Fitting a helical minibinder to a WXG100 family target

A surface that mixes greasy side chains with charges and exposed backbone is hard to grip. A binder has to cover the hydrophobic patches while replacing the water it strips from the polar groups beside them. That is the problem posed by this WXG100 family type VII secretion target from Mycobacteroides abscessus.

The target sequence is: MKISQVRGWHLSDLTDTATGLRNGAAQLDEHALTVINGMDGVSTNWEGEARDAYAVKVKDHGEEFFQRKQRWNNAAAVLDKGAQQMGLLRDELLKRVDDPAVQQMFNITDDGGVTLKPEYQATRGIVNTCGSACFRRPPFQLIRSVPSPPTG

The starting design, an 84-residue minibinder with three helices, is: DDLDELIEELEELLKKVKKKGKDEDSEILIIMIEIKLAYLKFQRHAAAVKNIAEELIKILEDDPDEDDIALAKALEKFIKQISQ

Modelled complex:
């Protein structure tokens, strides 16, 4: 992901998606309550096999809603936590990249390369302690930015 | 994995440079390392979130209903935004 893409990236799309998922889960709760309350209204003096068969169908329908609610809430939690952390890391990155003192001393490429400007390099004798590859090129862009699940 | 190794190497280097002293060259190197770490940590986290979203899509597409399909599409939109 390039720094220019990070600047234009809308974190609200992630949080809005998580909110939409939670709203869907809440609607499933309302449906489950409607089914349960409907059963209470029908079953107050109702006995026998017909009542028992209806109760089984209400239970199965409620379990279906509950399982779907859990899937939606789990997805919402993952997106929300991911969005929150991405927002913190985005702010940390942009705070450093957008610092006027940093911009005065360094060339920062859109691919995350960091090099000292020539006018500072010539007067300071900066040592290439980790090699220029650490700062000039993002090696992870060369090996793909999409990580595979660990195979081990 | 490669991201994790590079981040660990830079964090270790940052510790050594901070310990070495407060000369001007050390301060410049600290700033460079911190910028690079911020970039790499964002890339690592974005990749991790993308992986998790992809796994959720697989779960949702296993015997999907209409709501599961809608959720999977929302996750695909998210993945597209955090990918190039």
């Amino acid at each position: 992901m390039k720094i220019s893409q990070v600047r234009g990236w809308h974190l609200s799309d992630l949080t809005d998606t998580a909110t939409g998922l939670r709203n869907g889960a809440a609607q499933l709760d309302e449906h489950a309550l409607t089914v349960i309350n409907g059963m209470d209204g029908v079953s107050t003096n109702w006995e026998g096999e017909a009542r028992d068969a209806y109760a089984v169908k209400v239970k199965d329908h409620g379990e279906e809603f509950f399982q779907r609610k859990q899937r939606w809430n789990n997805a919402a939690a993952v997106l929300d936590k991911g969005a929150q952390q991405m927002g913190l890391l985005r702010d940390e990155l942009l705070k450093r990249v957008d610092d006027p003192a940093v911009q005065q001393m360094f060339n920062i490429t859109d691919d995350g390369g960091v090099t000292l400007k020539p006018e500072y390099q010539a007067t300071r004798g900066i040592v290439n302690t980790c090699g220029s590859a650490c700062f000039r090129r993002p090696p992870f862009q060369l090996i793909r930015s999409v990580p595979s699940p660990p195979t081990g | 994995d490669d991201l994790d190794e590079l981040i660990e190497e830079l964090e270790e280097l940052l510790k050594k440079v901070k310990k070495k002293g407060k000369d001007e060259d050390s301060e410049i190197l600290i700033i460079m390392i911190e910028i690079k770490l911020a970039y790499l940590k964002f890339q690592r986290h974005a990749a991790a979130v993308k992986n998790i979203a992809e796994e959720l899509i697989k779960i949702l597409e296993d015997d999907p209903d209409e709501d599961d399909i809608a959720l999977a599409k929302a996750l695909e939109k998210f993945i597209k935004q955090i990918s190039q």

Every structure and effect reported here comes from computer prediction rather than measurement. Each candidate is made from the best design so far and compared with it. Changes are always in the binder, and the residues they contact belong to the target.

We begin with H45D+I52A+E55D, all in helix 2. H45 hydrogen bonds to the target's G82 backbone and lies against Q85, M86 and L89, I52 rests on V78, and E55 has no steady partner. Given these changes, the binder is predicted to bind far worse. D45 keeps only L89, and A52 hardly reaches V78. Shorter side chains and a charge beside a greasy patch probably both cost something. The starting design stays.

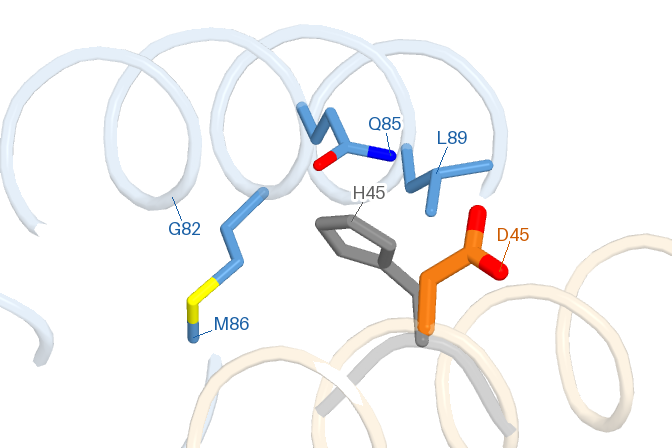
H45D beside the target's G82, Q85, M86 and L89, with the old side chain gray, the new one orange and target residues blue. In every panel, a dashed line is a polar contact in that particular model; a bond that most other predictions lack is treated as absent in the text.

Next is D68E+L75Y in helix 3, where D68 grazes the target's W72 and L75 sits against L79. The target is predicted to find this a looser partner, so it is set aside. Both new residues keep the same neighbors, leaving the drop unexplained by contacts, though tyrosine may be too bulky here.

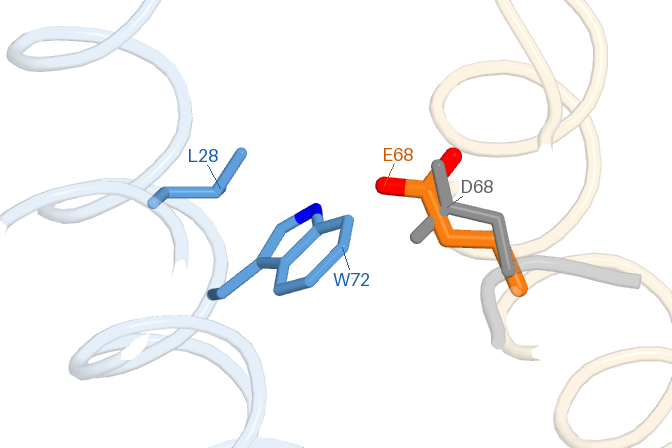
D68E with the target's L28 and W72, the old binder overlaid on the new pose.

In L6F+K36F+A38K, helix 1's L6 starts on the target's P139, while in helix 2 K36 hydrogen bonds to the G112 backbone and A38 meets L93. This variant is predicted to be a far weaker binder and is dropped. F6 has no steady contact, and F36 trades the hydrogen bond for C130. K38 gains a salt bridge to E92, but also presses against L93 and the positive R96, perhaps crowding a spot that suits alanine.

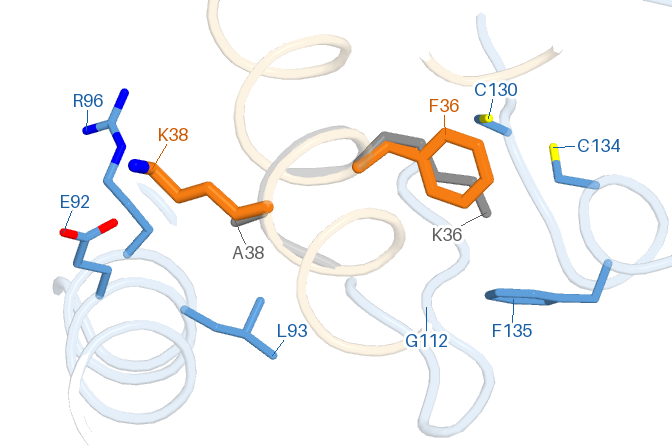
K36F and A38K among the target's E92, L93, R96, G112, C130, C134 and F135.

I35V+K36T alters I35, which nestles among the target's V102, I108 and V114, and again K36 with its bond to G112. With this pair, the binder is expected to bind about as before, and neither change is kept. V35 retains only V114 and T36 loses the bond, while the binder's I31 picks up V102. The lysine's bond thus looks dispensable, and an unlikely sole cause of the previous drop.

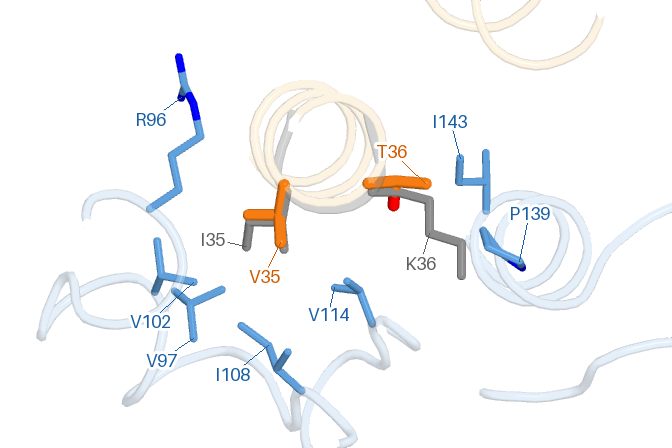
I35V and K36T with the target's R96, V97, V102, I108, V114, P139 and I143.

I31T+A74I+I82V spans helices 2 and 3. I31 lies on the target's F106, A74 skims T17, and I82 leans on W9. The target is expected to find this a tighter partner, making it the best design so far. T31 keeps F106, I74 lightly meets D13 and T17, and V82 forms a backbone-to-backbone hydrogen bond with M1. The binder's D63 also gains a salt bridge to R68, while its Y39 loses a bond to M1. The new polar links may help, but no single change can take the credit.

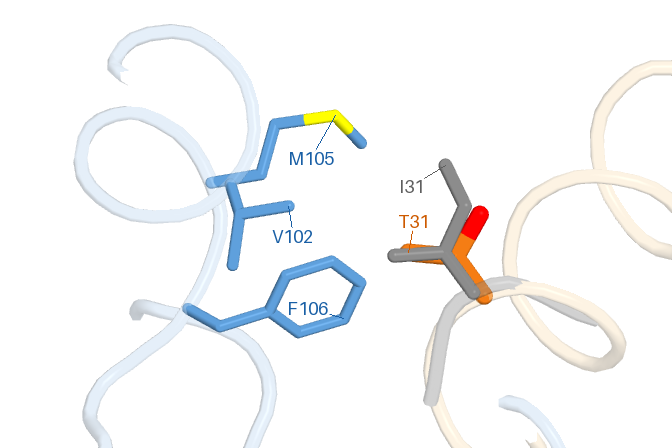
I31T beside the target's V102, M105 and F106.

Now comes L13S+F42H+H45L. Helix 1's L13 touches the target's C130, helix 2's F42 sits among M1, V6, M86, L89 and R90, and H45 bonds to the G82 backbone. The variant is predicted to be a weaker binder and is not kept. The pose shifts, S13 meets I143, and H42 reaches W9 but gives up M86, L89 and R90. L45 stays against Q85, M86 and L89 without the bond. Polar histidine probably suits the greasy pocket poorly, while leucine's side chain cannot donate a hydrogen bond.

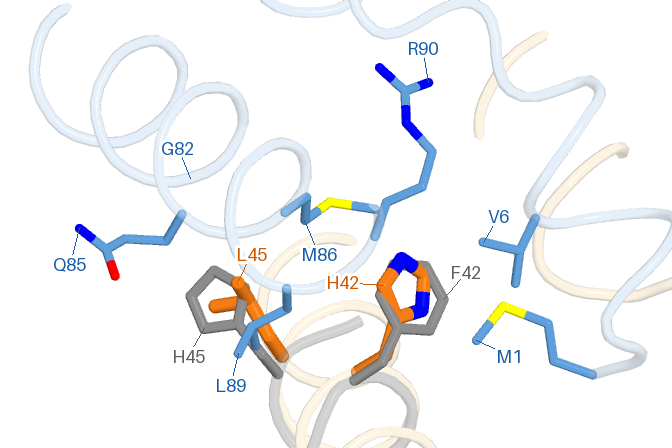
F42H and H45L with the target's M1, V6, G82, Q85, M86, L89 and R90.

E9A+D68S+Q84N involves E9, which has no steady partner, D68, now paired with the target's R68 and resting on W72, and the terminal Q84, which brushes M1, K2 and Q5. Predicted binding is about the same, so the design stands. A9 stays free, N84 keeps the same faint contacts, and S68 gives up the salt bridge. That ion pair may be worth little because water competes for both charges.

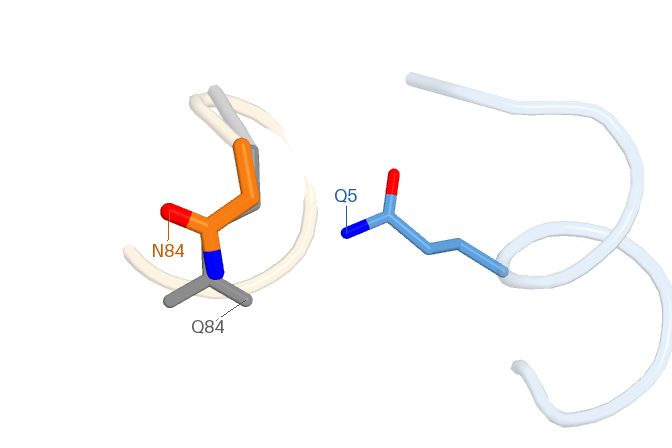
Q84N near the target's Q5.

K41Y+L60F puts two rings into helix 2, where K41 just reaches the target's L89 and L60 lies on W72. The target is predicted to find this an essentially unchanged partner, and it is passed over. Y41 still only grazes L89, and F60 moves to L21, apparently trading one hydrophobic contact for another.

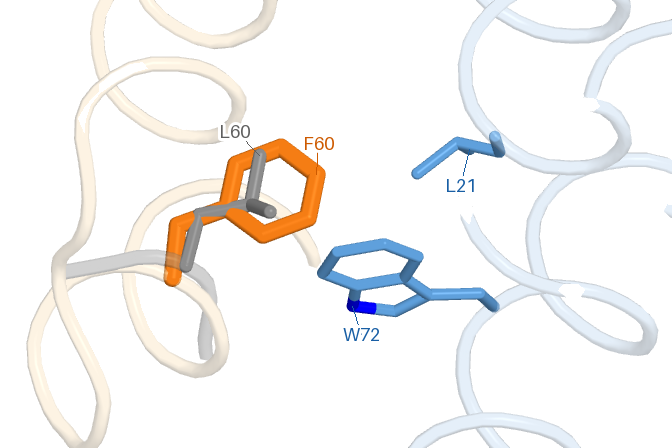
L60F with the target's L21 and W72.

F42L+V82I returns to F42, in the pocket of the target's M1, V6, M86, L89 and R90, and to V82, whose backbone bonds with M1. This variant is predicted to be a stronger binder and becomes the best design so far. The pose shifts, with L42 exchanging M86 for W9 and I82 covering both. The binder's A46 also reaches W9 and its Y39 regains the bond to M1, although Q43's bond to M1 and D63's salt bridge go. Leucine is smaller than phenylalanine yet still hydrophobic, which may let the helices settle around W9, though neither change is tested alone.

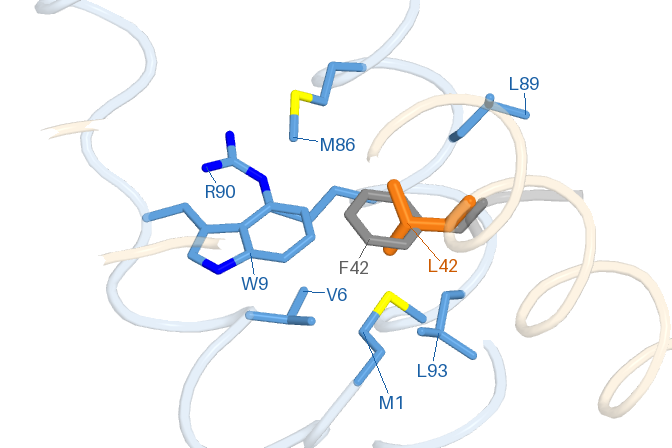
F42L among the target's M1, V6, W9, M86, L89, R90 and L93.

K77A+F78Y+Q81D reworks helix 3. K77 forms a salt bridge with the target's D13, F78 contacts H10, L11, D13, L14 and M86, and Q81 lies on W9 and bonds to the G8 and H10 backbone. So altered, the binder is expected to bind much the same, and nothing is carried forward. A77 loses the bridge, Y78 keeps D13 and L14, and D81 bonds to H10. The return of the binder's D63 bridge to R68 may offset the losses.

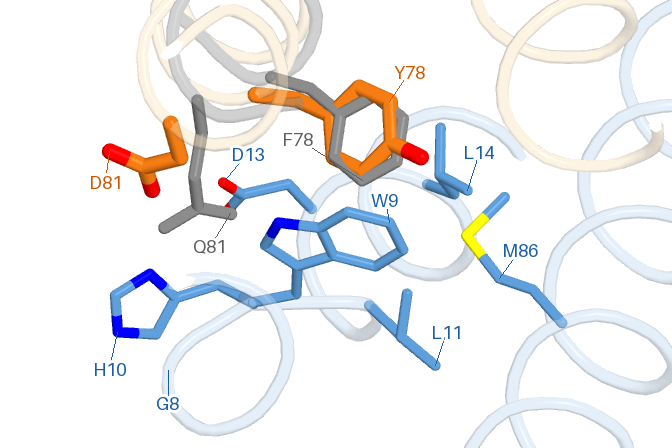
F78Y and Q81D with the target's G8, W9, H10, L11, D13, L14 and M86.

In M32I+E34Y+I82V, helix 2's M32 starts on the target's F106 and V114, E34 is just within reach of R96, and I82 covers W9 and M86. The target is predicted to find this a roughly equivalent partner, so the design holds. I32 keeps both contacts, Y34 lies against R96, and V82 retains W9. Valine and isoleucine both seem acceptable at 82, hinting that F42L mattered more in the earlier gain.

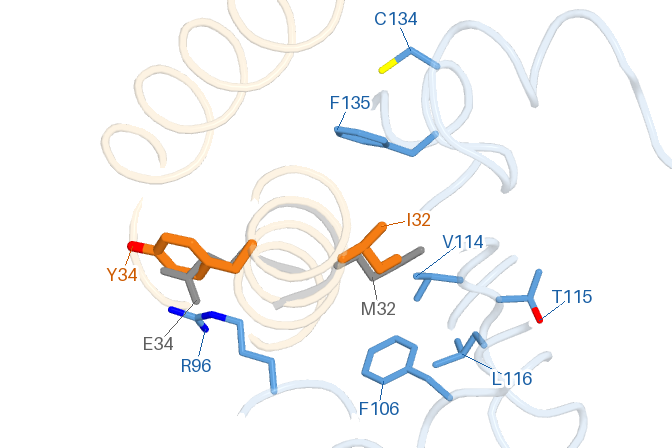
M32I and E34Y with the target's R96, F106, V114, T115, L116, C134 and F135.

D25W+I59W acts at opposite ends of helix 2, where D25 skims the target's R124 and I59 rests on W72. The variant's predicted binding is about level, and it is left behind. W25 finds F135 and W59 adds R71, while the binder's I28 loses R124. Extra bulk at these margins seems to buy little.

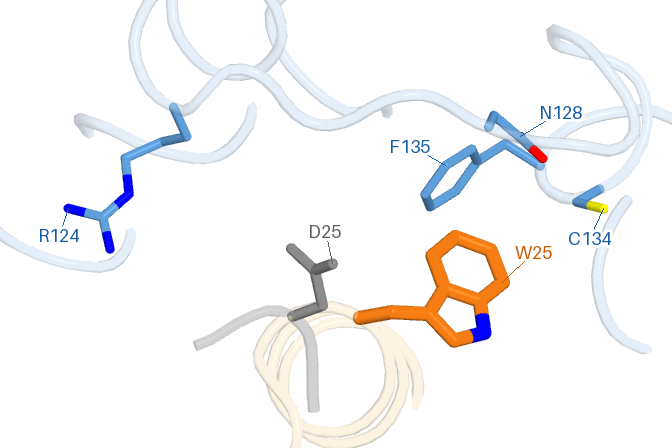
D25W near the target's R124, N128, C134 and F135.

L10Q+L13F+I28L follows. L10 grazes the target's L142, L13 now has no steady contact, and helix 2's I28 sits among M105, F106, L116 and R124. Given this set, the binder is predicted to bind about as it did, so it is not adopted. Q10 brushes P139, F13 settles on it, and L28 keeps everything but F106. Leucine is probably similar enough to cover this patch.

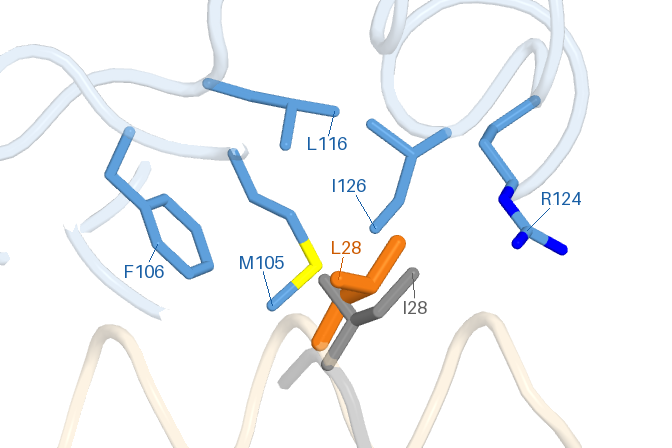
I28L among the target's M105, F106, L116, R124 and I126.

L6M+K20M changes two helix 1 residues that currently have no steady target contact. The target is expected to find this an unchanged partner, and the design stays put. M6 reaches the target's F135 and R136, while M20 remains free. Helix 1's partners vary between models, suggesting only a loose association.

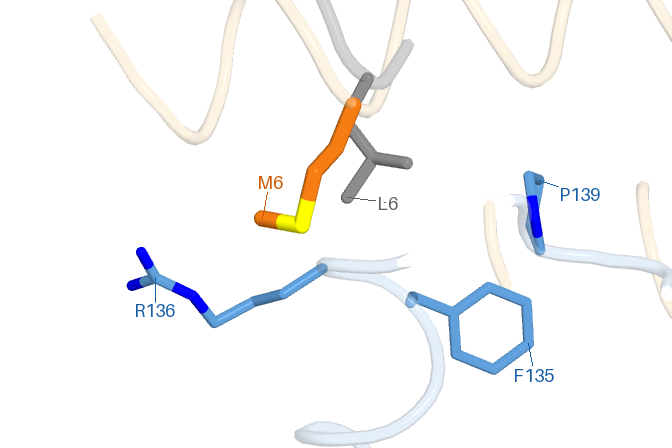
L6M near the target's F135, R136 and P139.

I59L+Q81S revisits I59, on the target's W72, and Q81, with its bonds to the G8 and H10 backbone. This variant is predicted to roughly match the best design so far and does not replace it. L59 keeps W72, whereas S81 loses both bonds and only skims W9. Those bonds may be little better than the ones water supplies.

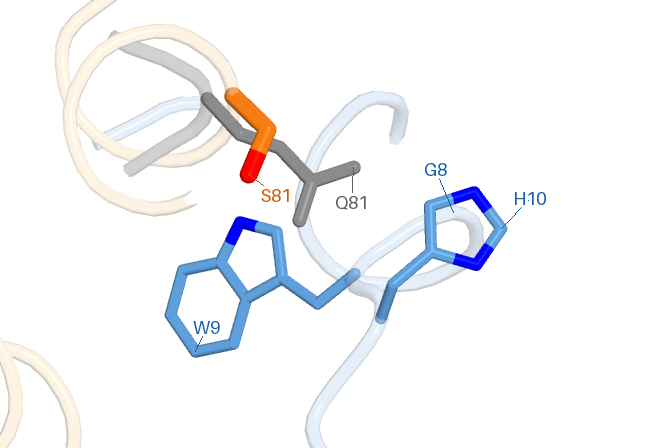
Q81S beside the target's G8, W9 and H10.

L71V+L75F alters helix 3 where L71 lies across the target's T17, G20 and L21, and L75 touches T17. With these changes, the binder is predicted to bind worse, so both leucines stay. V71 keeps only L21, and F75 moves onto the target's A75 and L79. The pose shifts, costing the binder's H45 its bond to the M86 backbone and its A46 the contact with W9. As with tyrosine, a ring at 75 may be too large, though the smaller V71 could share the blame.

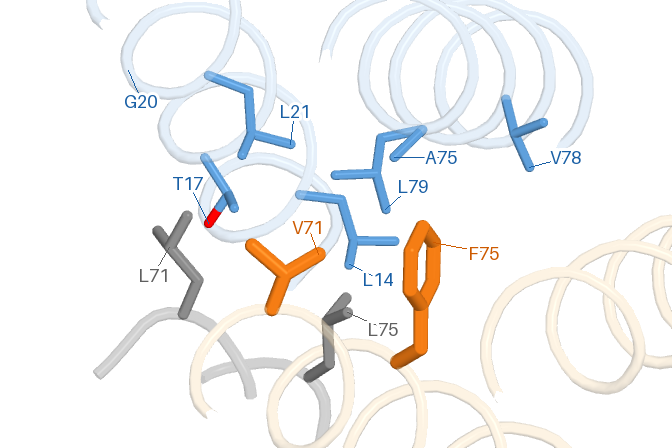
L71V and L75F with the target's L14, T17, G20, L21, A75, V78 and L79.

L13I+K16R swaps two helix 1 residues that lack steady target contacts. The target is predicted to find this much the same partner, and neither is kept. Both replacements preserve the chemistry and stay off the interface, which probably explains the result.

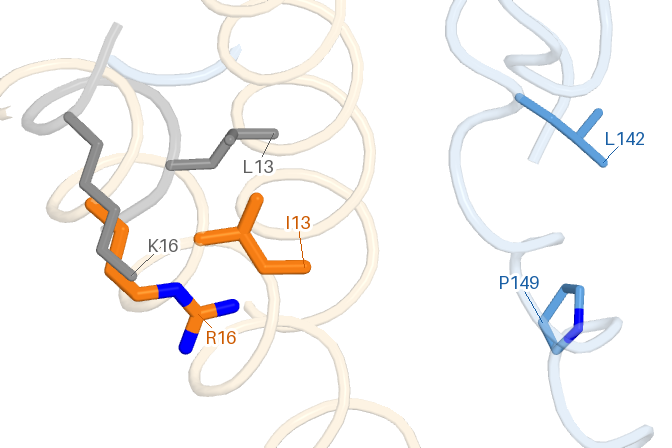
L13I and K16R with the target's L142 and P149.

K20Q+Q81S pairs a change at the unengaged K20 with one at Q81, which bonds to the target's G8 and H10 backbone. This variant shows no real difference in predicted binding and is not taken up. Q20 stays free and S81 again loses its bonds, while the backbone of the binder's Q84 gains one to Q5. Glutamine at 81 again looks optional.

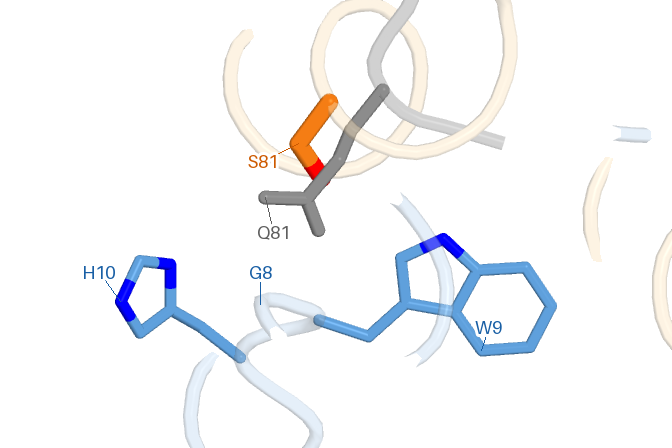
Q81S with the target's G8, W9 and H10.

The best design overall carries I31T+F42L+A74I, with position 82 back at isoleucine. It is predicted to bind far better than the start, with a confidently modelled interface.

Its sequence is: DDLDELIEELEELLKKVKKKGKDEDSEILITMIEIKLAYLKLQRHAAAVKNIAEELIKILEDDPDEDDIALAKILEKFIKQISQ

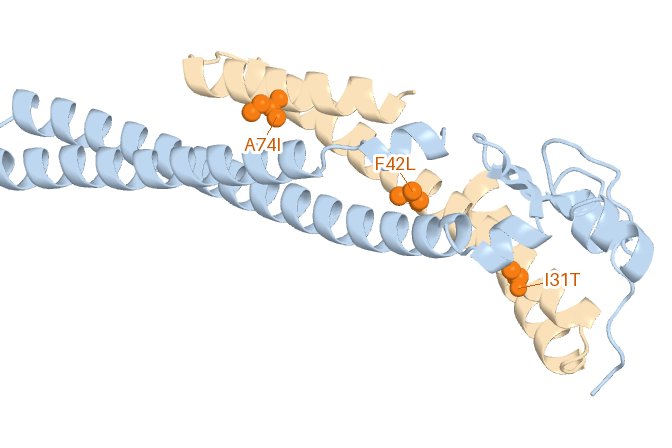
The final complex, with the target pale blue, the binder pale orange and side chains that differ from the start as orange spheres.

The predictions favor a long hydrophobic stripe on helix 2. Binder positions 28, 32 and 35 suit nonpolar side chains over the target's F106, V114 and L116, and threonine fits at 31. A small A38 faces L93, and Y39 bonds to the M1 and D111 backbone. At 42, leucine looks best for the pocket around the target's V6, W9 and L89. Histidine at 45 combines packing with backbone bonds to G82 and M86, and V49, I52 and L56 continue the stripe.

On helix 3, the predictions favor leucines at 71 and 75 against the target's T17 and L21, isoleucine at 74, an aromatic at 78 over L14, and a branched hydrophobe at 82 beside W9. Helix 1 and the polar contacts at 68, 77 and 81 appear forgiving. The changes to avoid, each seen only alongside others, are replacing H45, putting histidine at 42, shrinking 52 or 71, placing a ring at 75, and adding bulk at 36 and 38.